The target is an NYN domain-containing protein from Dietzia.

Target sequence: MNMNTYTVPLTQNIGLLYDGWNFLRGADTILGFGQSIDDHVLNLGSISELIAGERNRPSRVARITVVIGLHHQRQNPHARAITEQYIRYWRRDRRITVIAMENNLDGKEKGVDMELGMQLLEMTGDRTLDAVVLCSADRDMQPRVRCPQDVEGDGPRRPPGRPLHR

Starting minibinder sequence: MKITLERLIKAQELLAELGMLDSVTIYLEENGIHFKVNDEEYSSEDYPYTKEDAEEIKEFLKELSKKGVKVVLN

All structures and outcomes described here are model predictions, and none has been measured in an experiment.

What happens when the binder's Leu8 goes to Arg and Leu14 to Ala? Both sit in its first helix, Leu8 against target Met118 and Leu14 against target Leu120 and Leu121. The variant ranks far worse than the start, which remains the running best. Arg8 lies against target Met114, while Ala14 hardly reaches Leu121. Both swaps probably sacrifice hydrophobic packing, one by adding charge and the other by removing bulk.

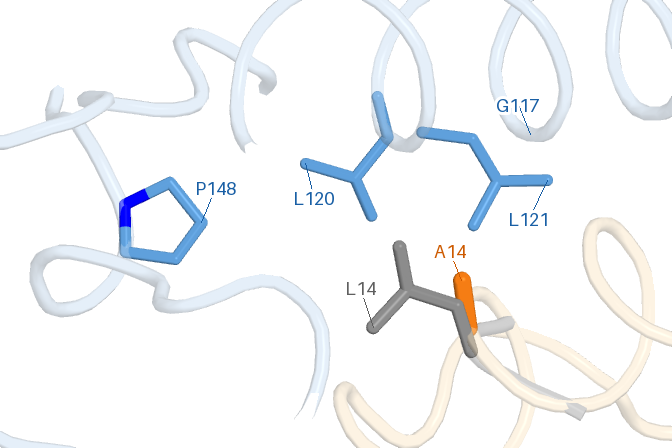
Leu14 to Ala, with the old side chain in gray, the new one in orange, and target Gly117, Leu120 and Leu121 in blue. Only one of the repeated predictions is pictured each time, with dashes for its possible hydrogen bonds; a bond that most other predictions lack is treated as absent in the text.

How does the binder fare with Leu15 to Gln and Val37 to Met? Leu15, in the first helix, covers target Gly117, and Val37, in the second strand, meets target Met114. The pair is predicted to diminish binding. Both contacts persist, with Gln15 also hydrogen bonding to the backbone of target Asp113 and Met37 touching that residue. However, the pose shifts, binder Gln12 leaves Met114, and binder Tyr42 loses its hydrogen bond to target Glu115. These losses may outweigh the gains.

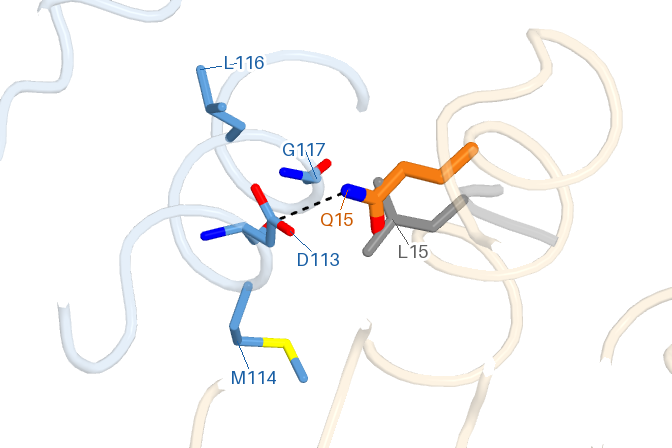
Leu15 to Gln, near target Asp113, Met114 and Gly117.

What about Arg7 to Lys with Glu40 to Gln? Arg7, in the first helix, rests on target Met118. The loop residue Glu40 hydrogen bonds to the backbone of target Val112 and Asp113, and lies against the acidic Glu109 and Asp113. This variant ranks better and becomes the running best. Lys7 adds a contact with target Leu121, and Gln40 keeps the backbone bonds, although binder Tyr42 lets go of target Gly111 and Glu115. Relief of charge repulsion is a plausible reason, but either swap could contribute.

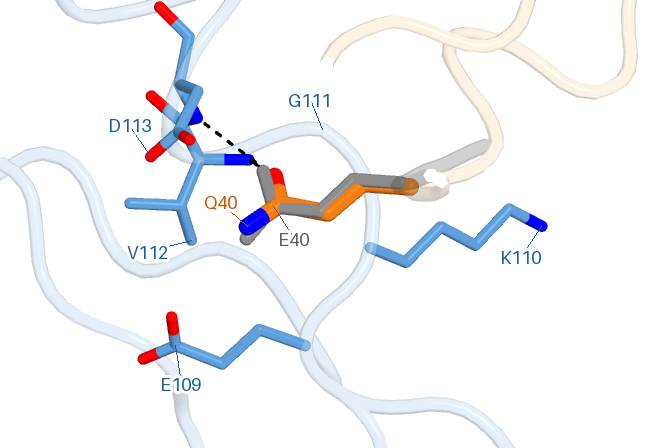
Glu40 to Gln, beside the target stretch from Glu109 to Asp113.

Does it matter if Lys10 goes to Glu and Ser44 to Lys? Lys10 touches target Leu121 from the first helix, while Ser44, in a loop, has no lasting target contact. The calculation favors the variant, and both swaps join the running best. Glu10 still touches Leu121 and Lys44 finds no steady partner, so the contacts do not explain the gain.

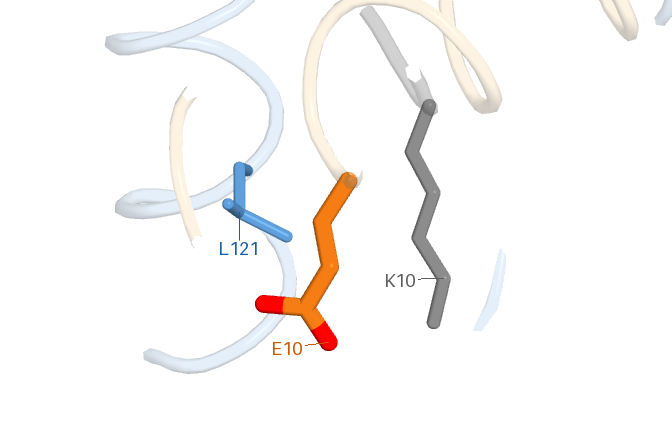
Lys10 to Glu, next to target Leu121.

What follows from Leu8 to Pro and Glu17 to Arg, both in the first helix? In the running best, Leu8 lies across target Met114 and Met118, and Glu17 makes no consistent contact. The variant is predicted to bind far more weakly, and it cannot be placed reliably on the target. Proline lacks the backbone hydrogen that a helix uses for bonding, making it the likelier cause.

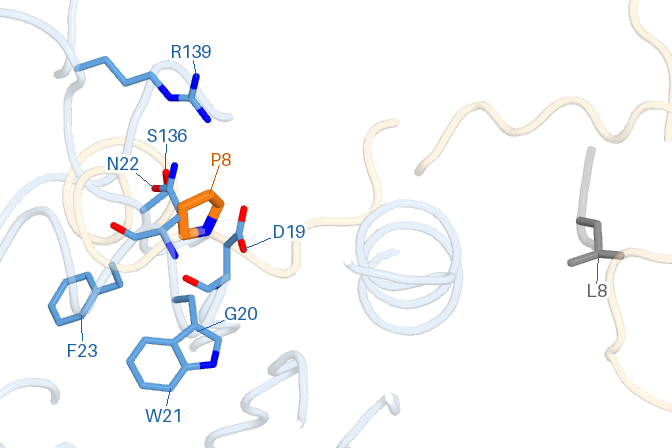
Leu8 to Pro, overlaid on the earlier pose, with target Asp19, Trp21, Phe23 and Arg139.

And if Glu10 goes to Pro and Glu41 to Tyr? Glu10 leans on target Leu121, while the loop residue Glu41 forms a backbone-to-backbone hydrogen bond with target Gly111. This pair is strongly disfavored by the calculation, and no dependable pose emerges. Proline may distort the helix, though a penalty from the bulky tyrosine cannot be excluded.

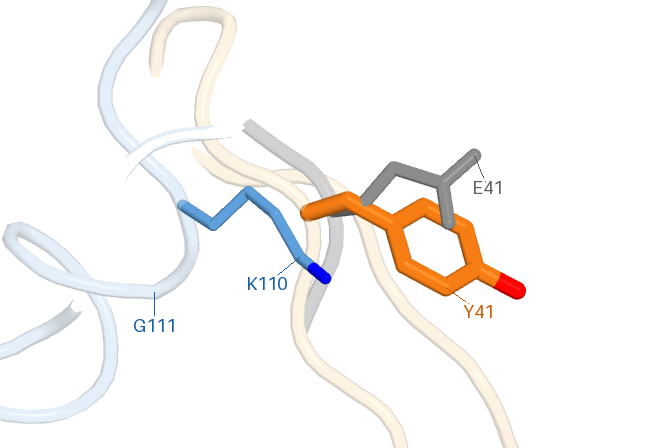
Glu41 to Tyr, overlaid on the earlier pose, with target Lys110 and Gly111.

How do Leu15 to Ala and Glu41 to Lys compare with the running best? Leu15 sits over target Gly117, and the backbone of Glu41 bonds to target Gly111. They rank far worse, leaving the binder's placement uncertain. Glycine has no side chain, so alanine may be too short to fill the space above it. Lys41 could also be repelled by target Lys110.

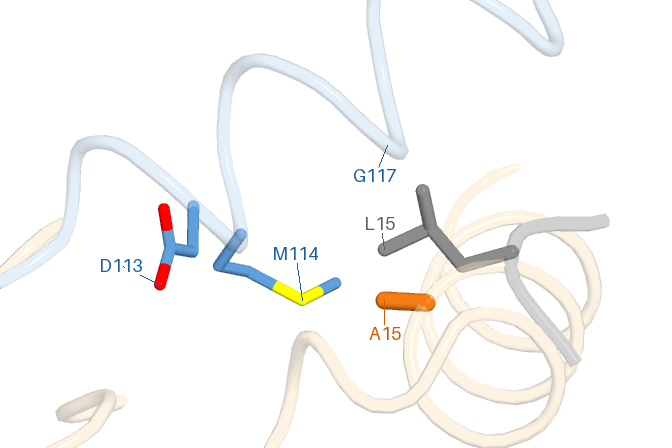
Leu15 to Ala, near target Asp113, Met114 and Gly117.

What is the effect of Leu18 to Lys with Met20 to Phe? Leu18, in the first helix, contacts target Leu120 and Val151, and Met20, in the following loop, meets target Leu134. The swaps are predicted to diminish binding sharply. There is no trustworthy pose to inspect, but a charge on this hydrophobic patch, or a rigid ring replacing flexible methionine, could spoil the fit.

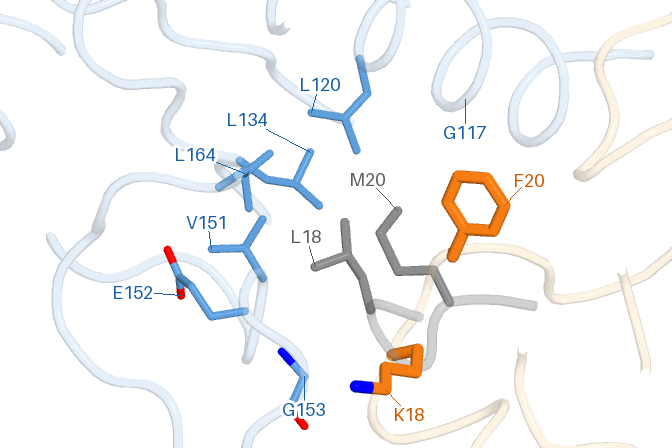
Leu18 to Lys and Met20 to Phe, overlaid on the earlier pose, with target Leu120, Leu134 and Val151.

Where does a variant with Ala11 to Gln and Gln40 to Lys land? Ala11 tucks against target Gly117 and Met118 from the first helix. Gln40 touches target Glu109, Lys110 and Asp113 and bonds to the target backbone. The variant ranks far worse, with no convincing placement. Lysine might seem suited to acidic neighbors, but target Lys110 is also close, and glutamine may be too large for alanine's space.

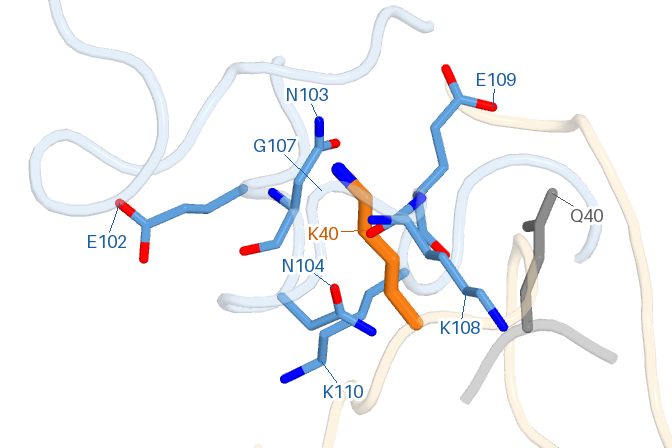
Gln40 to Lys, overlaid on the earlier pose, with target Lys108, Glu109 and Lys110.

What if Leu15 goes to Phe and Gln40 to Val? Leu15 covers target Gly117, and Gln40 bonds to the backbone of target Val112 and Asp113. Much weaker binding is predicted, and the pose is unresolved. Valine's side chain cannot form hydrogen bonds, and phenylalanine may crowd the target helix, so either could be responsible.

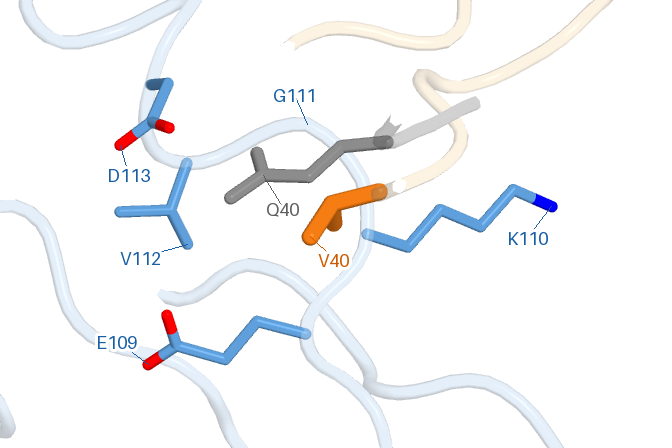
Gln40 to Val, beside target Glu109, Val112 and Asp113.

How does the design respond to Gln12 to Leu and Asp46 to Arg? Gln12, in the first helix, touches target Met114, while the loop residue Asp46 has no regular target partner. It ranks worse. Leu12 keeps the Met114 contact and Arg46 stays unengaged, but the pose shifts. Binder Phe35 reaches Met114, and binder Gln40 and Tyr42 gain hydrogen bonds to target Gly111 and Glu115, respectively. Binder Leu8 comes off target Met118, perhaps costing more than the new contacts return.

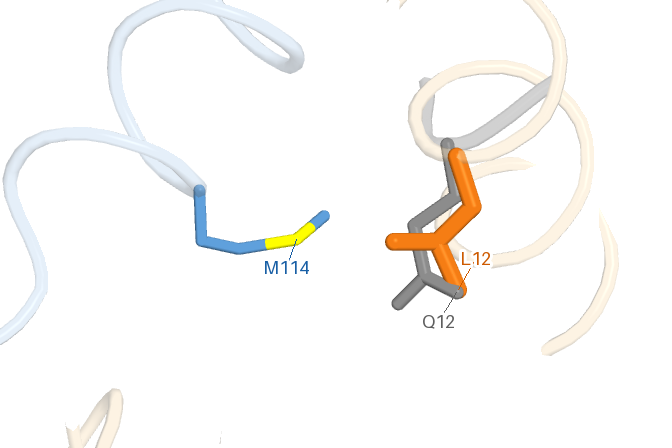
Gln12 to Leu, next to target Met114.

What comes of Glu17 to Phe with Glu41 to Asp? Glu17 has no stable hold on the target, and Glu41 pairs through its backbone with target Gly111. The ranking is about unchanged, so neither swap is carried forward. In a shifted pose, Asp41 keeps that bond and touches target Lys110, while Phe17 finds no lasting contact. A backbone bond can plausibly tolerate a shorter acidic side chain.

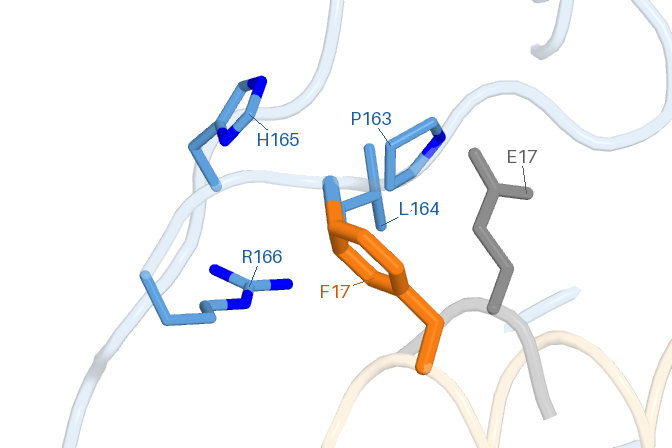
Glu17 to Phe, with the target stretch from Pro163 to Arg166.

Do Ile3 to Val and Leu8 to Gln change the picture? Ile3, in the opening loop, touches target Met118, and Leu8 spans target Met114 and Met118. The calculation strongly disfavors this variant and gives it no reliable position. Trimming one hydrophobic side chain while making another polar probably leaves the methionines poorly covered.

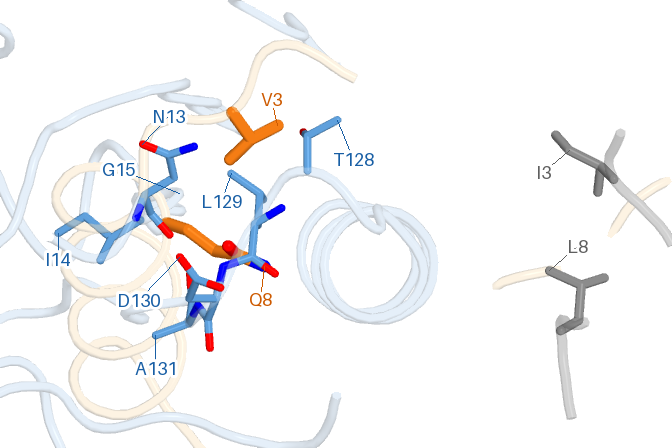
Leu8 to Gln and Ile3 to Val, overlaid on the earlier pose, with target Asn13, Ile14, Leu129 and Asp130.

What about Leu15 to Thr and Glu17 to Gln? Of these helix residues, only Leu15 steadily touches the target, at Gly117. The pair ranks far worse, and its binding geometry is unclear. Threonine is shorter, more polar and less suited to helices than leucine. Every variant replacing Leu15 so far has lost ground, which suggests a preference for leucine, although each carries a second swap.

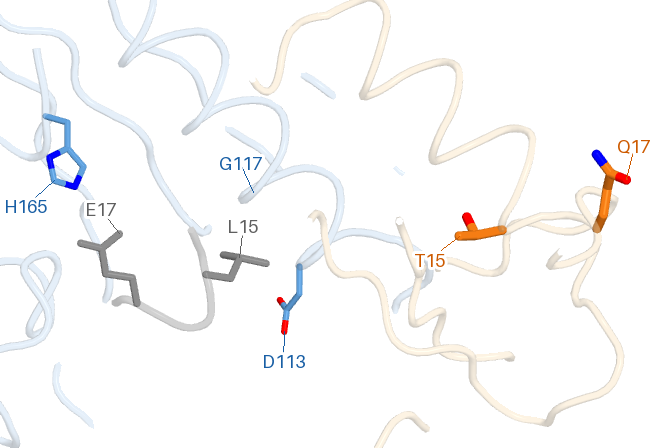
Leu15 to Thr and Glu17 to Gln, overlaid on the earlier pose, with target Asp113, Gly117 and His165.

How do Ile3 to Asn and Ala11 to His fare? Both original residues contact target Met118, and Ala11 also meets target Gly117. The swaps are predicted to diminish binding greatly, and no credible pose results. Like glutamine, histidine may be too large at position 11, while asparagine offers methionine little hydrophobic surface.

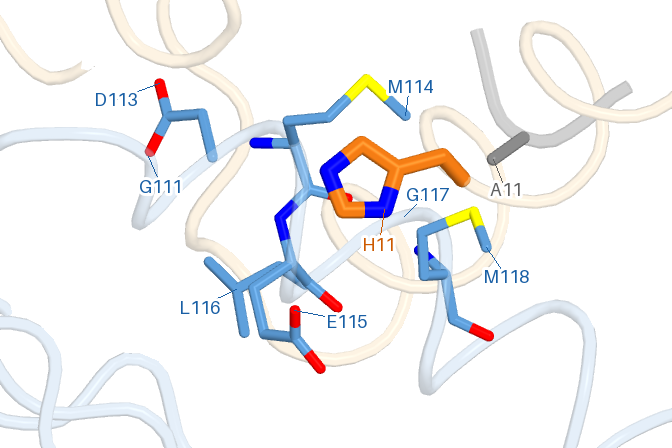
Ala11 to His, overlaid on the earlier pose, with target Met114, Gly117 and Met118.

What happens with Glu41 to Asp and Ser43 to Asp? In this binder loop, Glu41 makes the backbone bond to target Gly111, and Ser43 has no persistent contact. The pair is predicted to boost binding and enters the running best. The pose shifts, Asp41 keeps its bond and touches target Lys110, and Asp43 forms a salt bridge with that lysine. Since Asp41 made little difference alongside Phe17, the salt bridge is the likelier explanation, though Asp43 is not tested alone.

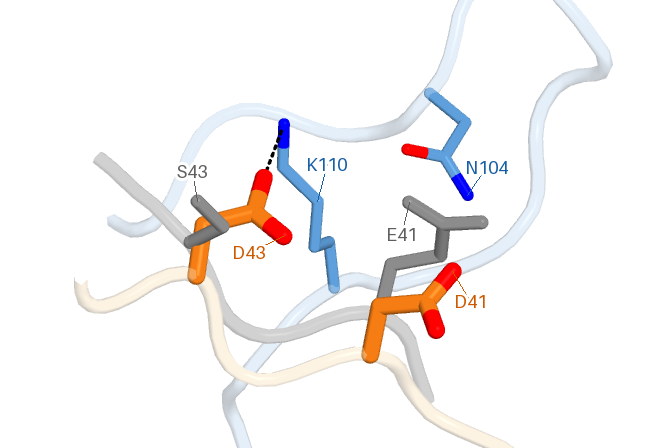
Glu41 to Asp and Ser43 to Asp, near target Asn104 and Lys110.

Where do Glu6 to Arg and Leu8 to Gln leave the design? Glu6, in the first helix, only grazes target Gly161 and Arg162, while Leu8 covers target Met114 and Met118. The variant ranks worse than the running best. Arg6 has no steady contact, and Gln8 still touches both methionines. As the pose shifts, binder Tyr42 regains target Gly111 and Glu115, but binder Met1 and Ile3 leave Met118, and Met1 also leaves target Glu122. Poorer hydrophobic coverage may explain the decline.

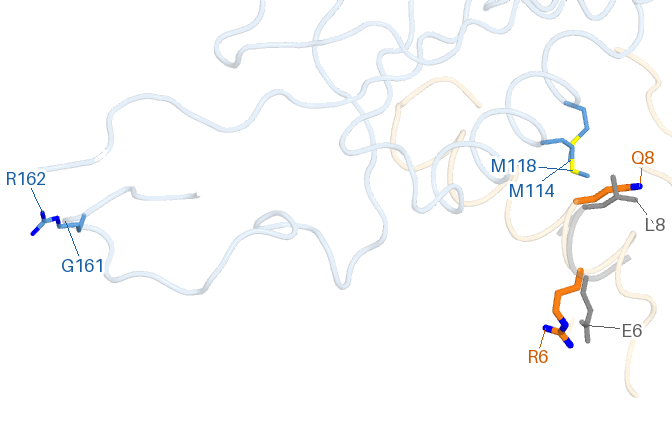
Leu8 to Gln and Glu6 to Arg, with target Met114, Met118, Gly161 and Arg162.

And if Leu8 to Gln comes with Ala54 to Val? Leu8 rests on the same target methionines, while Ala54, in the second helix, has no sustained target contact. This variant is predicted to bind far more weakly. It adopts a different pose, in which neither new residue holds on to the target. Losing leucine probably loosens the interface, but the varying penalty among Gln8 variants suggests that the accompanying swaps matter too.

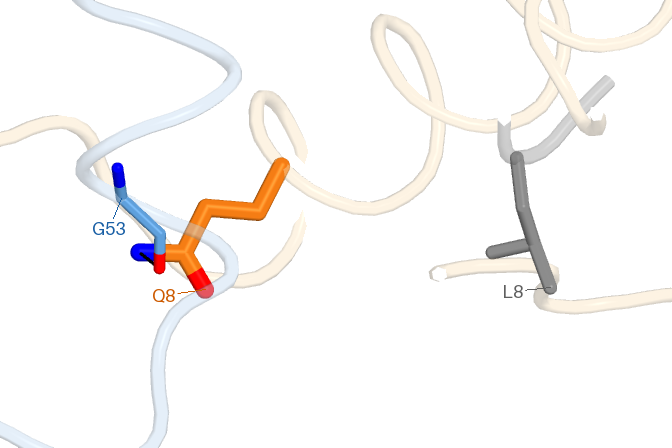
Leu8 to Gln, with the old binder overlaid on the new pose and target Gly53 drawn.

The best design overall carries Arg7 to Lys, Lys10 to Glu, Glu40 to Gln, Glu41 to Asp, Ser43 to Asp and Ser44 to Lys. It ranks far better than the start, and its interface is predicted with confidence.

Final sequence: MKITLEKLIEAQELLAELGMLDSVTIYLEENGIHFKVNDQDYDKEDYPYTKEDAEEIKEFLKELSKKGVKVVLN

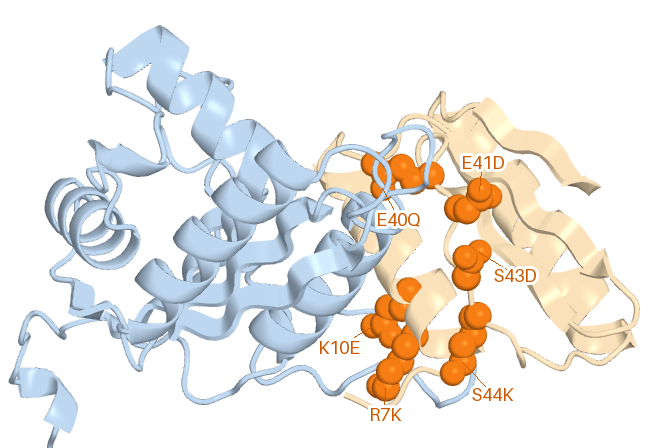
The whole final complex, with the target in pale blue, the binder in pale orange, and side chains that differ from the start as orange spheres.

Against this target, the predictions favor a binder helix with a closely fitted hydrophobic face. Binder Leu8, helped by Met1, Ile3, Gln12, Val37 and Tyr42, covers target Met114 and Met118. A small Ala11 and a larger Leu15 meet target Gly117, while binder Leu14, Leu18 and Met20 extend the patch across target Leu120, Leu121 and Leu134.

The predictions also favor a polar loop matched to the target stretch from Glu109 to Asp113. Binder Asn38 bonds to target Asp113, a neutral Gln40 and the backbone of position 41 bond to the target backbone, and acidic side chains at 41 and 43 meet target Lys110. Because the swaps come in pairs, individual preferences remain inferences. On that basis, the calculations argue against proline in the first helix, bulk at position 11, replacing the interface leucines, and lysine at positions 40 or 41.